Nanobody variants against stringent starvation protein B

This site on stringent starvation protein B, from Alphaproteobacteria, poses a problem of mixed chemistry. Its strands and loops set aromatic and aliphatic side chains among acidic groups and exposed backbone, so a binder has to cover nonpolar surface while replacing the hydrogen bonds that polar neighbours make with water.

Target sequence: MQNDNNKPIINYDSLTIQAMRNLVKNVLDDVSRNGLPNKHHFYITFITNYENVEIPKDIKSNYPDEMTIVIENSFWDLLVQENNFSLKLSFDGIKKILIIPFNSLIAFSDPYANFHLKFPKLDYNETEKLNSKSTDKINIVNIKDFKKDK

Starting nanobody (VHH): QVQLVESGGGLVQPGGSLRLSCVASGFTFSSSSNYEDGWFRQAPGKEREGLSRIYNNPQGYTSYSDSVKGRFTISRDNAKNTVYLQMNSLKPEDTAVYYCARMDLSSYNIPYYTYWGQGTQVTVSS

Folding the sequences together gives this model.
Amino acid sequence: MQNDNNKPIINYDSLTIQAMRNLVKNVLDDVSRNGLPNKHHFYITFITNYENVEIPKDIKSNYPDEMTIVIENSFWDLLVQENNFSLKLSFDGIKKILIIPFNSLIAFSDPYANFHLKFPKLDYNETEKLNSKSTDKINIVNIKDFKKDK
Amino acid sequence: QVQLVESGGGLVQPGGSLRLSCVASGFTFSSSSNYEDGWFRQAPGKEREGLSRIYNNPQGYTSYSDSVKGRFTISRDNAKNTVYLQMNSLKPEDTAVYYCARMDLSSYNIPYYTYWGQGTQVTVSS
Repeated sequence: MQNDNNKPIINYDSLTIQAMRNLVKNVLDDVSRNGLPNKHHFYITFITNYENVEIPKDIKSNYPDEMTIVIENSFWDLLVQENNFSLKLSFDGIKKILIIPFNSLIAFSDPYANFHLKFPKLDYNETEKLNSKSTDKINIVNIKDFKKDK
Repeated sequence: QVQLVESGGGLVQPGGSLRLSCVASGFTFSSSSNYEDGWFRQAPGKEREGLSRIYNNPQGYTSYSDSVKGRFTISRDNAKNTVYLQMNSLKPEDTAVYYCARMDLSSYNIPYYTYWGQGTQVTVSS
């Protein structure tokens, strides 16, 4: 006799996305304590109008949807907190503070390591629209393929 | 369509200087606000070598490989949509075809150099 049940479905996609956001958090936390290893640099893309993103107004007006920052030789005061990281970057020779929630990230890349992550945008309305089409997959499987793009 | 055209190559004696130019065209929208330009070179029988990078966004940050640091300088003139490579203290080992390239950082793509010029020959010889 089989029991009729509505078992909860393990959402591995959501768990995997969260694990990859935590990976970026751990990488940045290690850099905040130990510095950026030689030859590594990061490209980080985030949604600029996401809740709790704090960037200078003149930059936000020029980048109303998304922005990519580069972390290499000229960054200061990298601080990793539970839900965000903050740092100073130089813009036209002037140090400016950025506060970026991990949930606002849409891409993280370390070209030296040939390591690249893409994240779906965390928008409730867009998520519901995309559920039937499944276009918000993590691209971690493609990292090895990009070693060919030297 | 983005198009990159290098110029300023030629024959120069050891210890001499050259200035390469890379003129970019085909930017008609916001994609020009979030990119990185780079200079590369390739000598016969060798792998392509990255020399210098300059970020287009307000960071304006520059980076150099160890092989050219202190001798080469990358710069940009936004009004002319041109990236320069000033090469000083040239050596025979600098003989190569020099390429400029652009990485589009604003497209949610994996960051690699998608646009390449056709190259300009630099020969350092007495």

Every structure and binding outcome here is a computational prediction, not a measurement. Numbering is sequential along each chain and follows no antibody scheme. All mutations are in the binder, and each variant is built on and compared with the incumbent, the best design so far.

1. N34I changes a CDR1 residue that grazes target Y63, M67 and T68, while I110G removes a CDR3 side chain resting on target H116 and F146. Applied to the incumbent, the pair is predicted to be binding-neutral and is not kept. I34 packs against all three neighbours and G110 makes no lasting contact, so a gain may offset a loss.

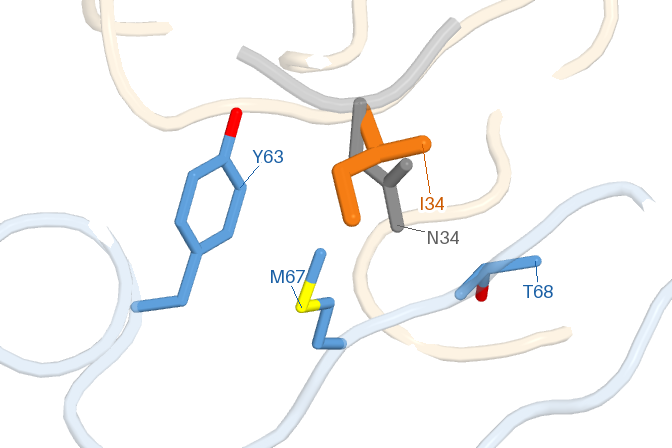
N34I beside target Y63, M67 and T68, with the old side chain gray, the new one orange and target residues blue. The close-ups each come from a single predicted structure, whose polar contacts are dashed; the discussion ignores those that don't recur across predictions.

2. P111G replaces a CDR3 proline lying against target S109 and H116. Once it is introduced, the modelled binder is neither tighter nor weaker, and the incumbent stays. G111 only brushes target H116 and F146, while binder I110 trades target H116 for Y43, which may compensate.

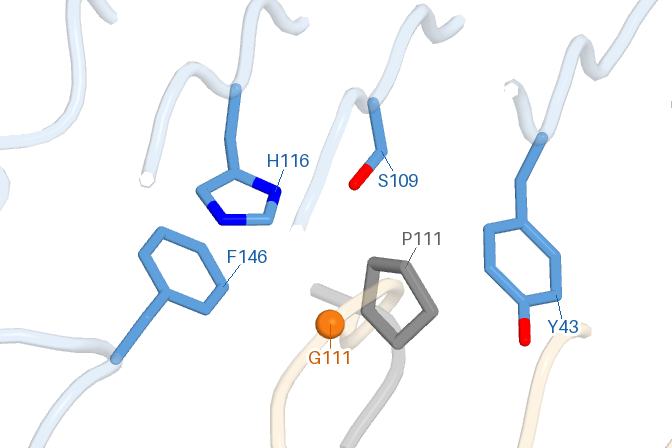
P111G with target Y43, S109, H116 and F146.

3. S107W enlarges a CDR3 serine that just reaches target E66. Predicted engagement of the target persists essentially unchanged, so serine stays. W107 lies against target E66 and I106, and its backbone hydrogen-bonds to target K118. The contacts do not explain why this brings no benefit.

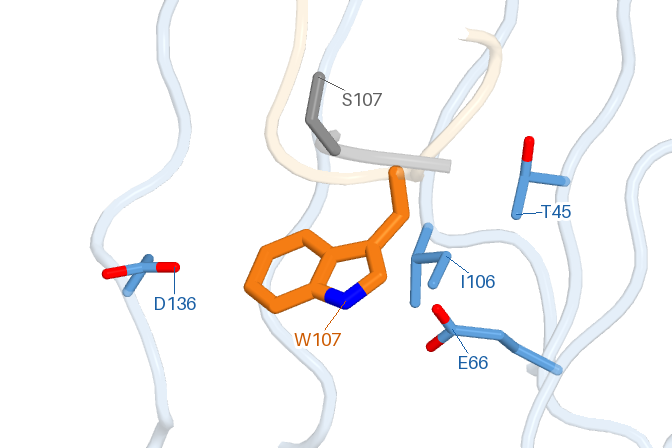
S107W with target T45, E66 and I106, the old binder laid onto the new pose.

4. N34I and S107R alter residues in light contact with the target, the first at Y63, M67 and T68 and the second at E66. Alongside them, Y55D replaces a CDR2 tyrosine that covers target V70 and hydrogen-bonds to E72. The variant is predicted to bind less avidly than the incumbent and is dropped. Its pose is uncertain. An aspartate near target E72 could be repelled, but that mutation is not isolated.

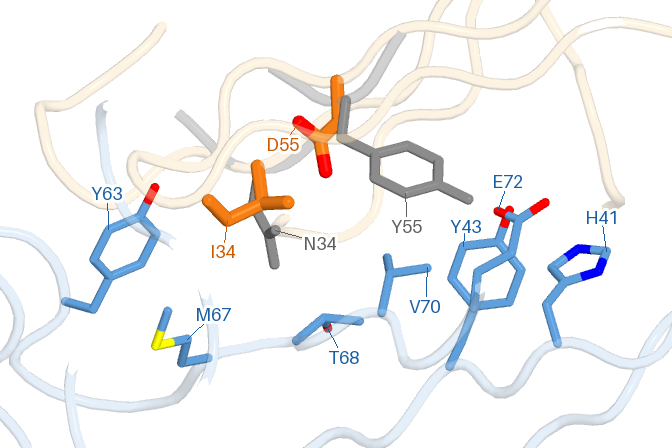
Y55D and N34I laid onto the earlier design's pose, with target Y63, T68, V70 and E72.

5. S106P puts proline in place of a CDR3 serine that skims target E66. The computed bond with the target is about as strong as in the incumbent, which stays. P106 grazes target T45 and T68, and binder I110 leaves target F146, suggesting that both binder positions are peripheral.

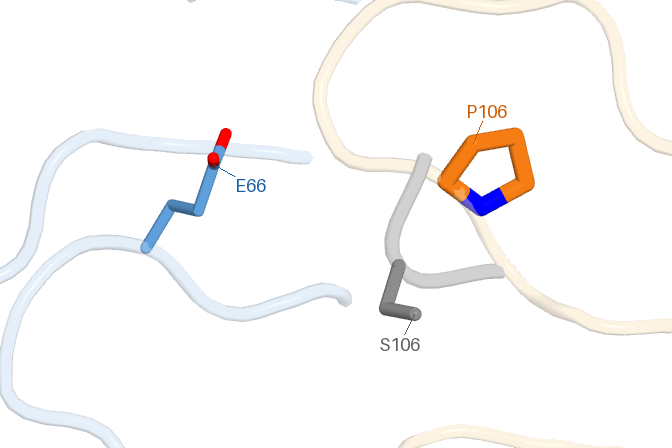
S106P beside target E66.

6. N57S changes a CDR2 residue hydrogen-bonded to the backbone of target T68. With it, I110G and P111E replace side chains that both touch target H116 and reach F146 and S109, respectively. Predicted affinity decreases relative to the incumbent, and the variant is set aside. No reliable pose emerges. Losing nonpolar cover while adding a charge could be costly, though the three effects cannot be separated.

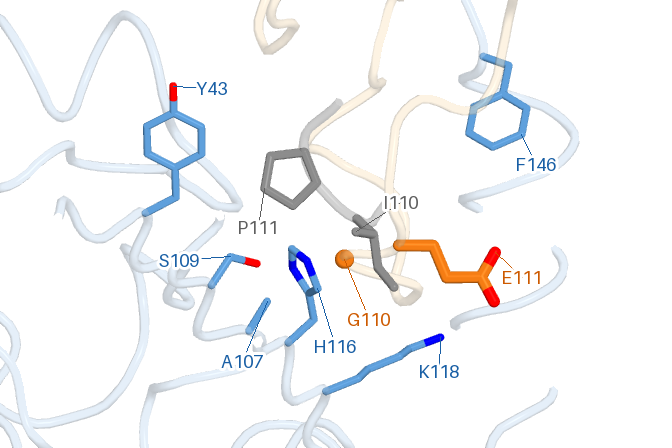
I110G and P111E with target S109, H116 and F146.

7. R53Q, P58V and Y61K all fall in CDR2. R53 rests on target H41 and forms a salt bridge with E72, P58 sits against target Y63 and F91, and Y61 spans target E72 to S74, hydrogen-bonding to N73. Applied together, they disfavor predicted binding and are not kept. The binder cannot be placed with confidence, so loss of the salt bridge or of ring packing is only a plausible cause.

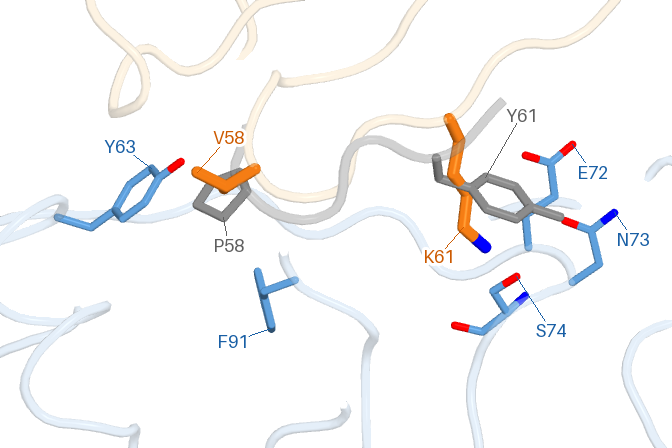
P58V and Y61K with target Y63, E72, N73, S74 and F91.

8. Y108G strips the side chain from a CDR3 residue whose backbone hydrogen-bonds to target K118. Once it is introduced, the nanobody becomes a tighter predicted binder and the new incumbent. The G108 backbone bonds to target H116, and the backbone of binder S107 gains bonds to target E66 and K118. Glycine's small size and flexibility probably let the loop settle against the target.

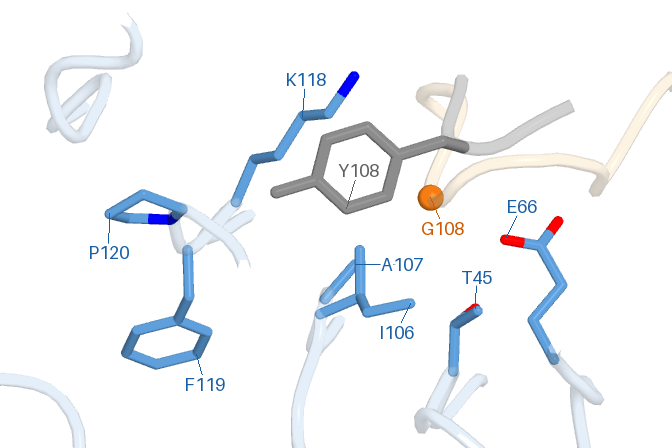
Y108G with target T45, E66, I106, A107 and K118.

9. N57A removes the amide that hydrogen-bonds to the backbone of target T68. Modelled engagement intensifies, and the mutation is carried forward. A57 only brushes target Y63 and T68, but the pose shifts: binder Y61, M103 and I110 gain packing with target V70, Y43 and V141, respectively. Asparagine may have held the binder in a less favorable orientation, at a cost exceeding the value of its hydrogen bond.

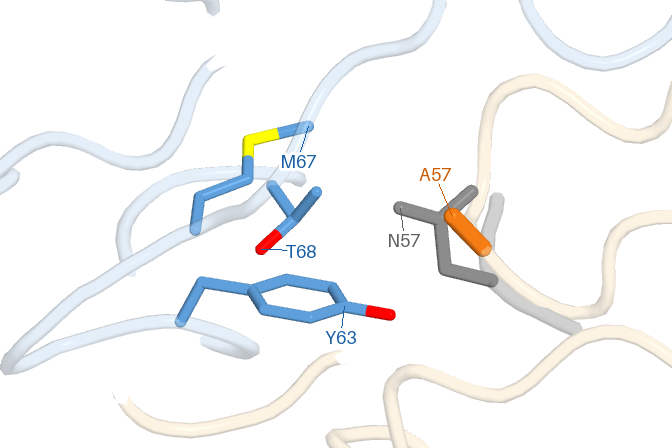
N57A with target Y63, M67 and T68.

10. S32M changes a CDR1 serine lying against target Y63, and A57W enlarges the alanine grazing target Y63 and T68. Y61N replaces a ring that covers target V70 and E72 and hydrogen-bonds to the latter. The variant is expected to bind more avidly than the incumbent and succeeds it. M32 meets target N62, while W57 spreads over target I59, N62 and Y63 and hydrogen-bonds to D92. Both new residues bond to target Y63 through their backbones, whereas N61 hardly reaches target N73 and S74. The added contact around the target helix may help, but no single mutation can be credited.

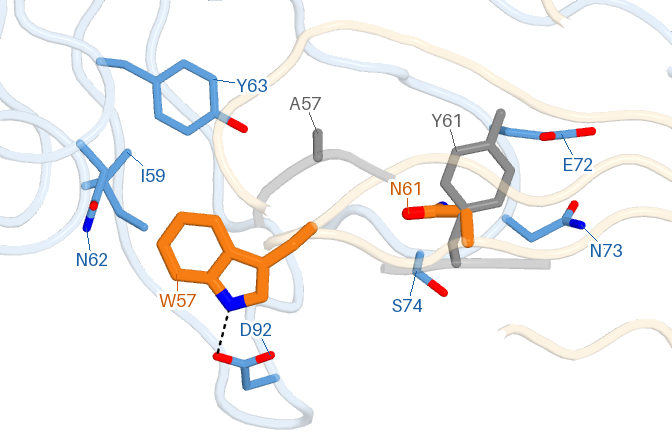
A57W and Y61N with target I59, N62, Y63, E72, N73 and D92.

11. W57A removes that tryptophan from target I59, N62, Y63 and D92, while G60Q adds a side chain at a CDR2 position with no consistent contact. The predicted bond with the target is stronger, and this variant becomes the incumbent. A57 merely skims target Y63. Q60 pairs backbone to backbone with target S90, makes further hydrogen bonds to S90 and the backbone of D92 and G93, and rests on D92. Binder R53 and N61 gain bonds to target Y43 and E72, respectively. This polar network plausibly outweighs the lost packing, although the two mutations are not separated.

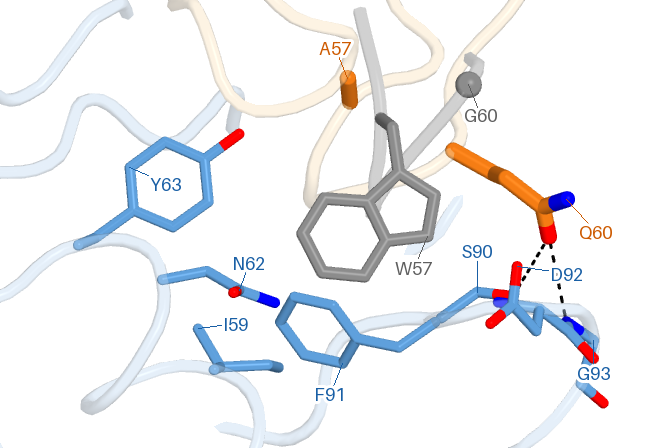
W57A and G60Q with target Y63, S90, D92 and G93.

12. Q59L replaces a CDR2 glutamine that hydrogen-bonds to the backbone of target V70 and nestles against V70, L89 and F91. Computed affinity decreases, so glutamine stays. L59 only grazes target F91 and D92, and binder P58 loses its packing with target Y63 and M67. Despite the nonpolar surroundings, the position seems to need an amide that can satisfy the target backbone.

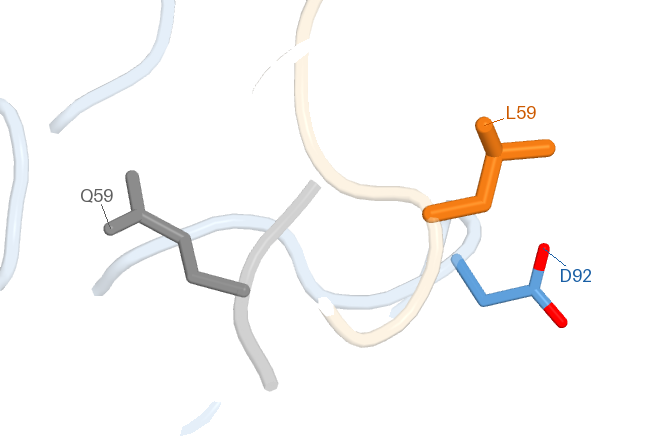
Q59L with target D92, the old binder laid onto the new pose.

13. S33I and S106I replace serines that lightly touch target Y63 and E66, respectively. N61Y changes an asparagine that now lies on target V70 and hydrogen-bonds to E72 and the N73 backbone. Applied to the incumbent, the set strongly disfavors predicted binding and is dropped. I33 packs against target Y63, I106 remains marginal, and Y61 keeps the contacts with target V70 and E72 but lacks the N73 bond. That loss may contribute, though the contacts hardly explain so large a fall.

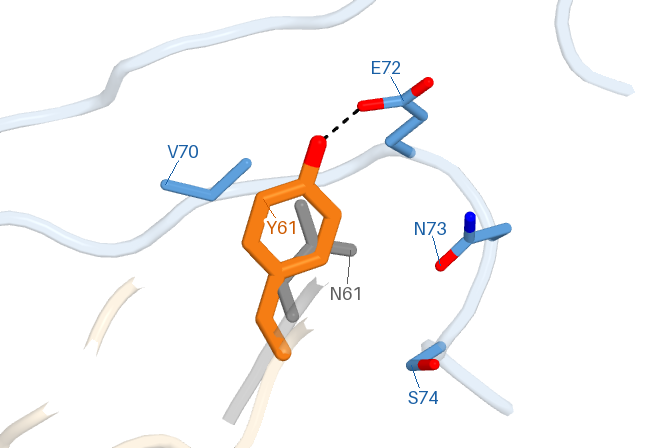
N61Y with target V70, E72, N73 and S74.

14. N34S shortens a residue that now leans on target T68 and hydrogen-bonds to its backbone. With serine in place, the modelled binder is neither tighter nor weaker, and asparagine stays. S34 just reaches target Y63, M67 and T68, while binder R53 gains a bond to target H41. The lost bond appears either dispensable or compensated.

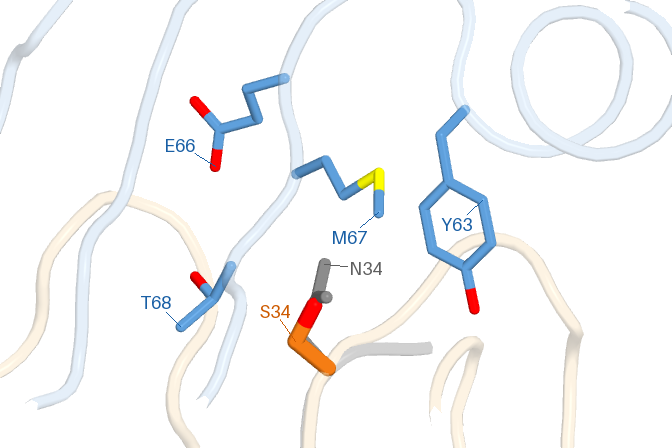
N34S with target Y63, M67 and T68.

15. M32W changes the methionine that touches target N62 and bonds through its backbone to Y63. E36L replaces a CDR1 glutamate that both packs against and hydrogen-bonds to target Y43. Predicted engagement wanes sharply, and the incumbent stays. Both new residues keep the packing without the hydrogen bonds, and binder R53 and S107 lose their bonds to target Y43 and K118, respectively. Depriving the target Y43 hydroxyl of partners is a plausible cause, though tryptophan's bulk may also matter.

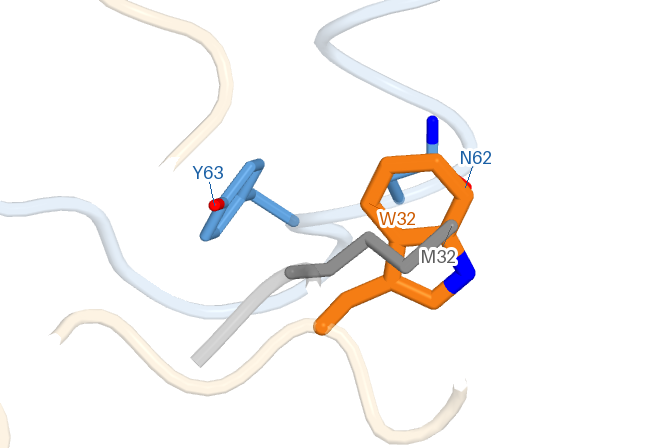
M32W with target N62 and Y63.

16. G108E adds an acidic side chain where glycine now skims target T45, A107 and K118. The variant is expected to bind less avidly than the incumbent and is not kept. E108 brushes target K118 without forming a salt bridge. Contacts elsewhere come and go, with binder P58 leaving target M67 and binder S107 reaching target I106. Since glycine also outperforms tyrosine, flexibility or lack of bulk probably matters most here.

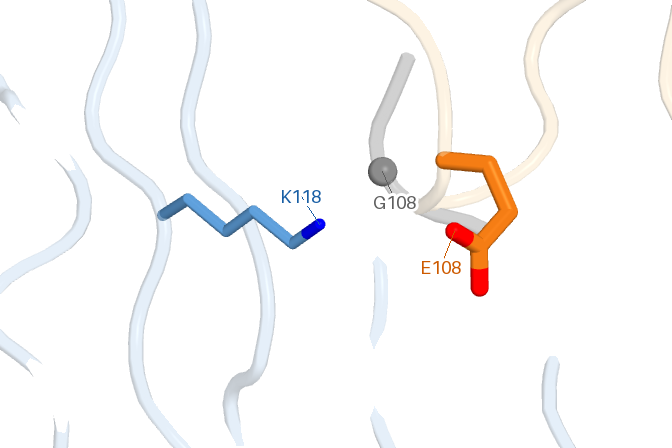
G108E with target K118, the old binder laid onto the new pose.

17. N61Y replaces the asparagine engaging target V70, E72 and N73, while P111G removes a ring now seated on target Y43, S109, H116 and the target's own P111. The predicted bond with the target is far weaker, and the incumbent stays. Y61 retains only its packing with target V70, and G111 makes slight contact. Binder Q60 and L105 lose hydrogen bonds to target S90 and T68, respectively. P111G alone is neutral in the starting design and variant 13 also carries N61Y, so suspicion falls on the tyrosine, although the proline may matter more in this pose.

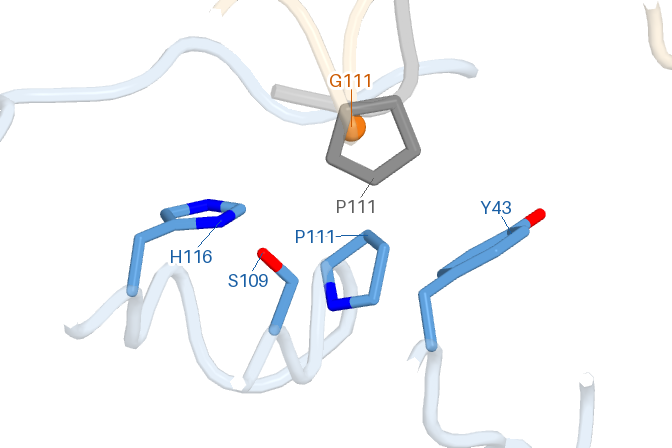
Binder P111G with target Y43, S109, P111 and H116.

The best design overall is variant 11, which differs from the start by S32M, N57A, G60Q, Y61N and Y108G. It is predicted to bind far better than the start, and its interface is modelled with confidence.

Final sequence: QVQLVESGGGLVQPGGSLRLSCVASGFTFSSMSNYEDGWFRQAPGKEREGLSRIYNAPQQNTSYSDSVKGRFTISRDNAKNTVYLQMNSLKPEDTAVYYCARMDLSSGNIPYYTYWGQGTQVTVSS

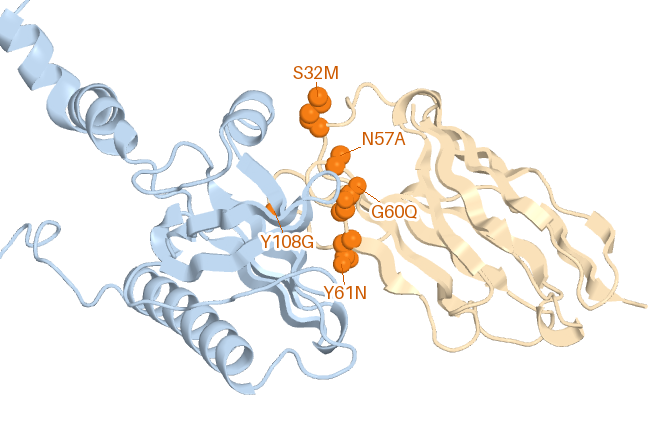
The final complex, with the target pale blue, the binder pale orange and side chains that differ from the start as orange spheres.

The predictions favor a binder whose CDR2 carries the interface, combining packing with hydrogen bonds to the target backbone. Amides suit this role: binder Q59 at target V70, Q60 at target S90, D92 and G93, and N61 at target E72 and N73. Beside them, binder R53 supplies a positive charge for target E72, and the rings of binder Y55 and P58 cover target V70, Y63 and F91. In CDR1, M32 offers a flexible nonpolar chain to target N62, and E36 a hydrogen-bond acceptor to target Y43. Of these positions, only 59 is tested alone, so the other preferences are less certain.

Small residues are favored at binder positions 57 and 108, with CDR3 bonding through the backbone of L105 and S107 and packing through I110 and P111. The predictions argue against asparagine at 57, leucine at 59, and tyrosine or glutamate at 108, and more tentatively against tyrosine at 61, leucine at 36 and aspartate at 55. In general, they disfavor trading a well-placed polar group for nonpolar bulk.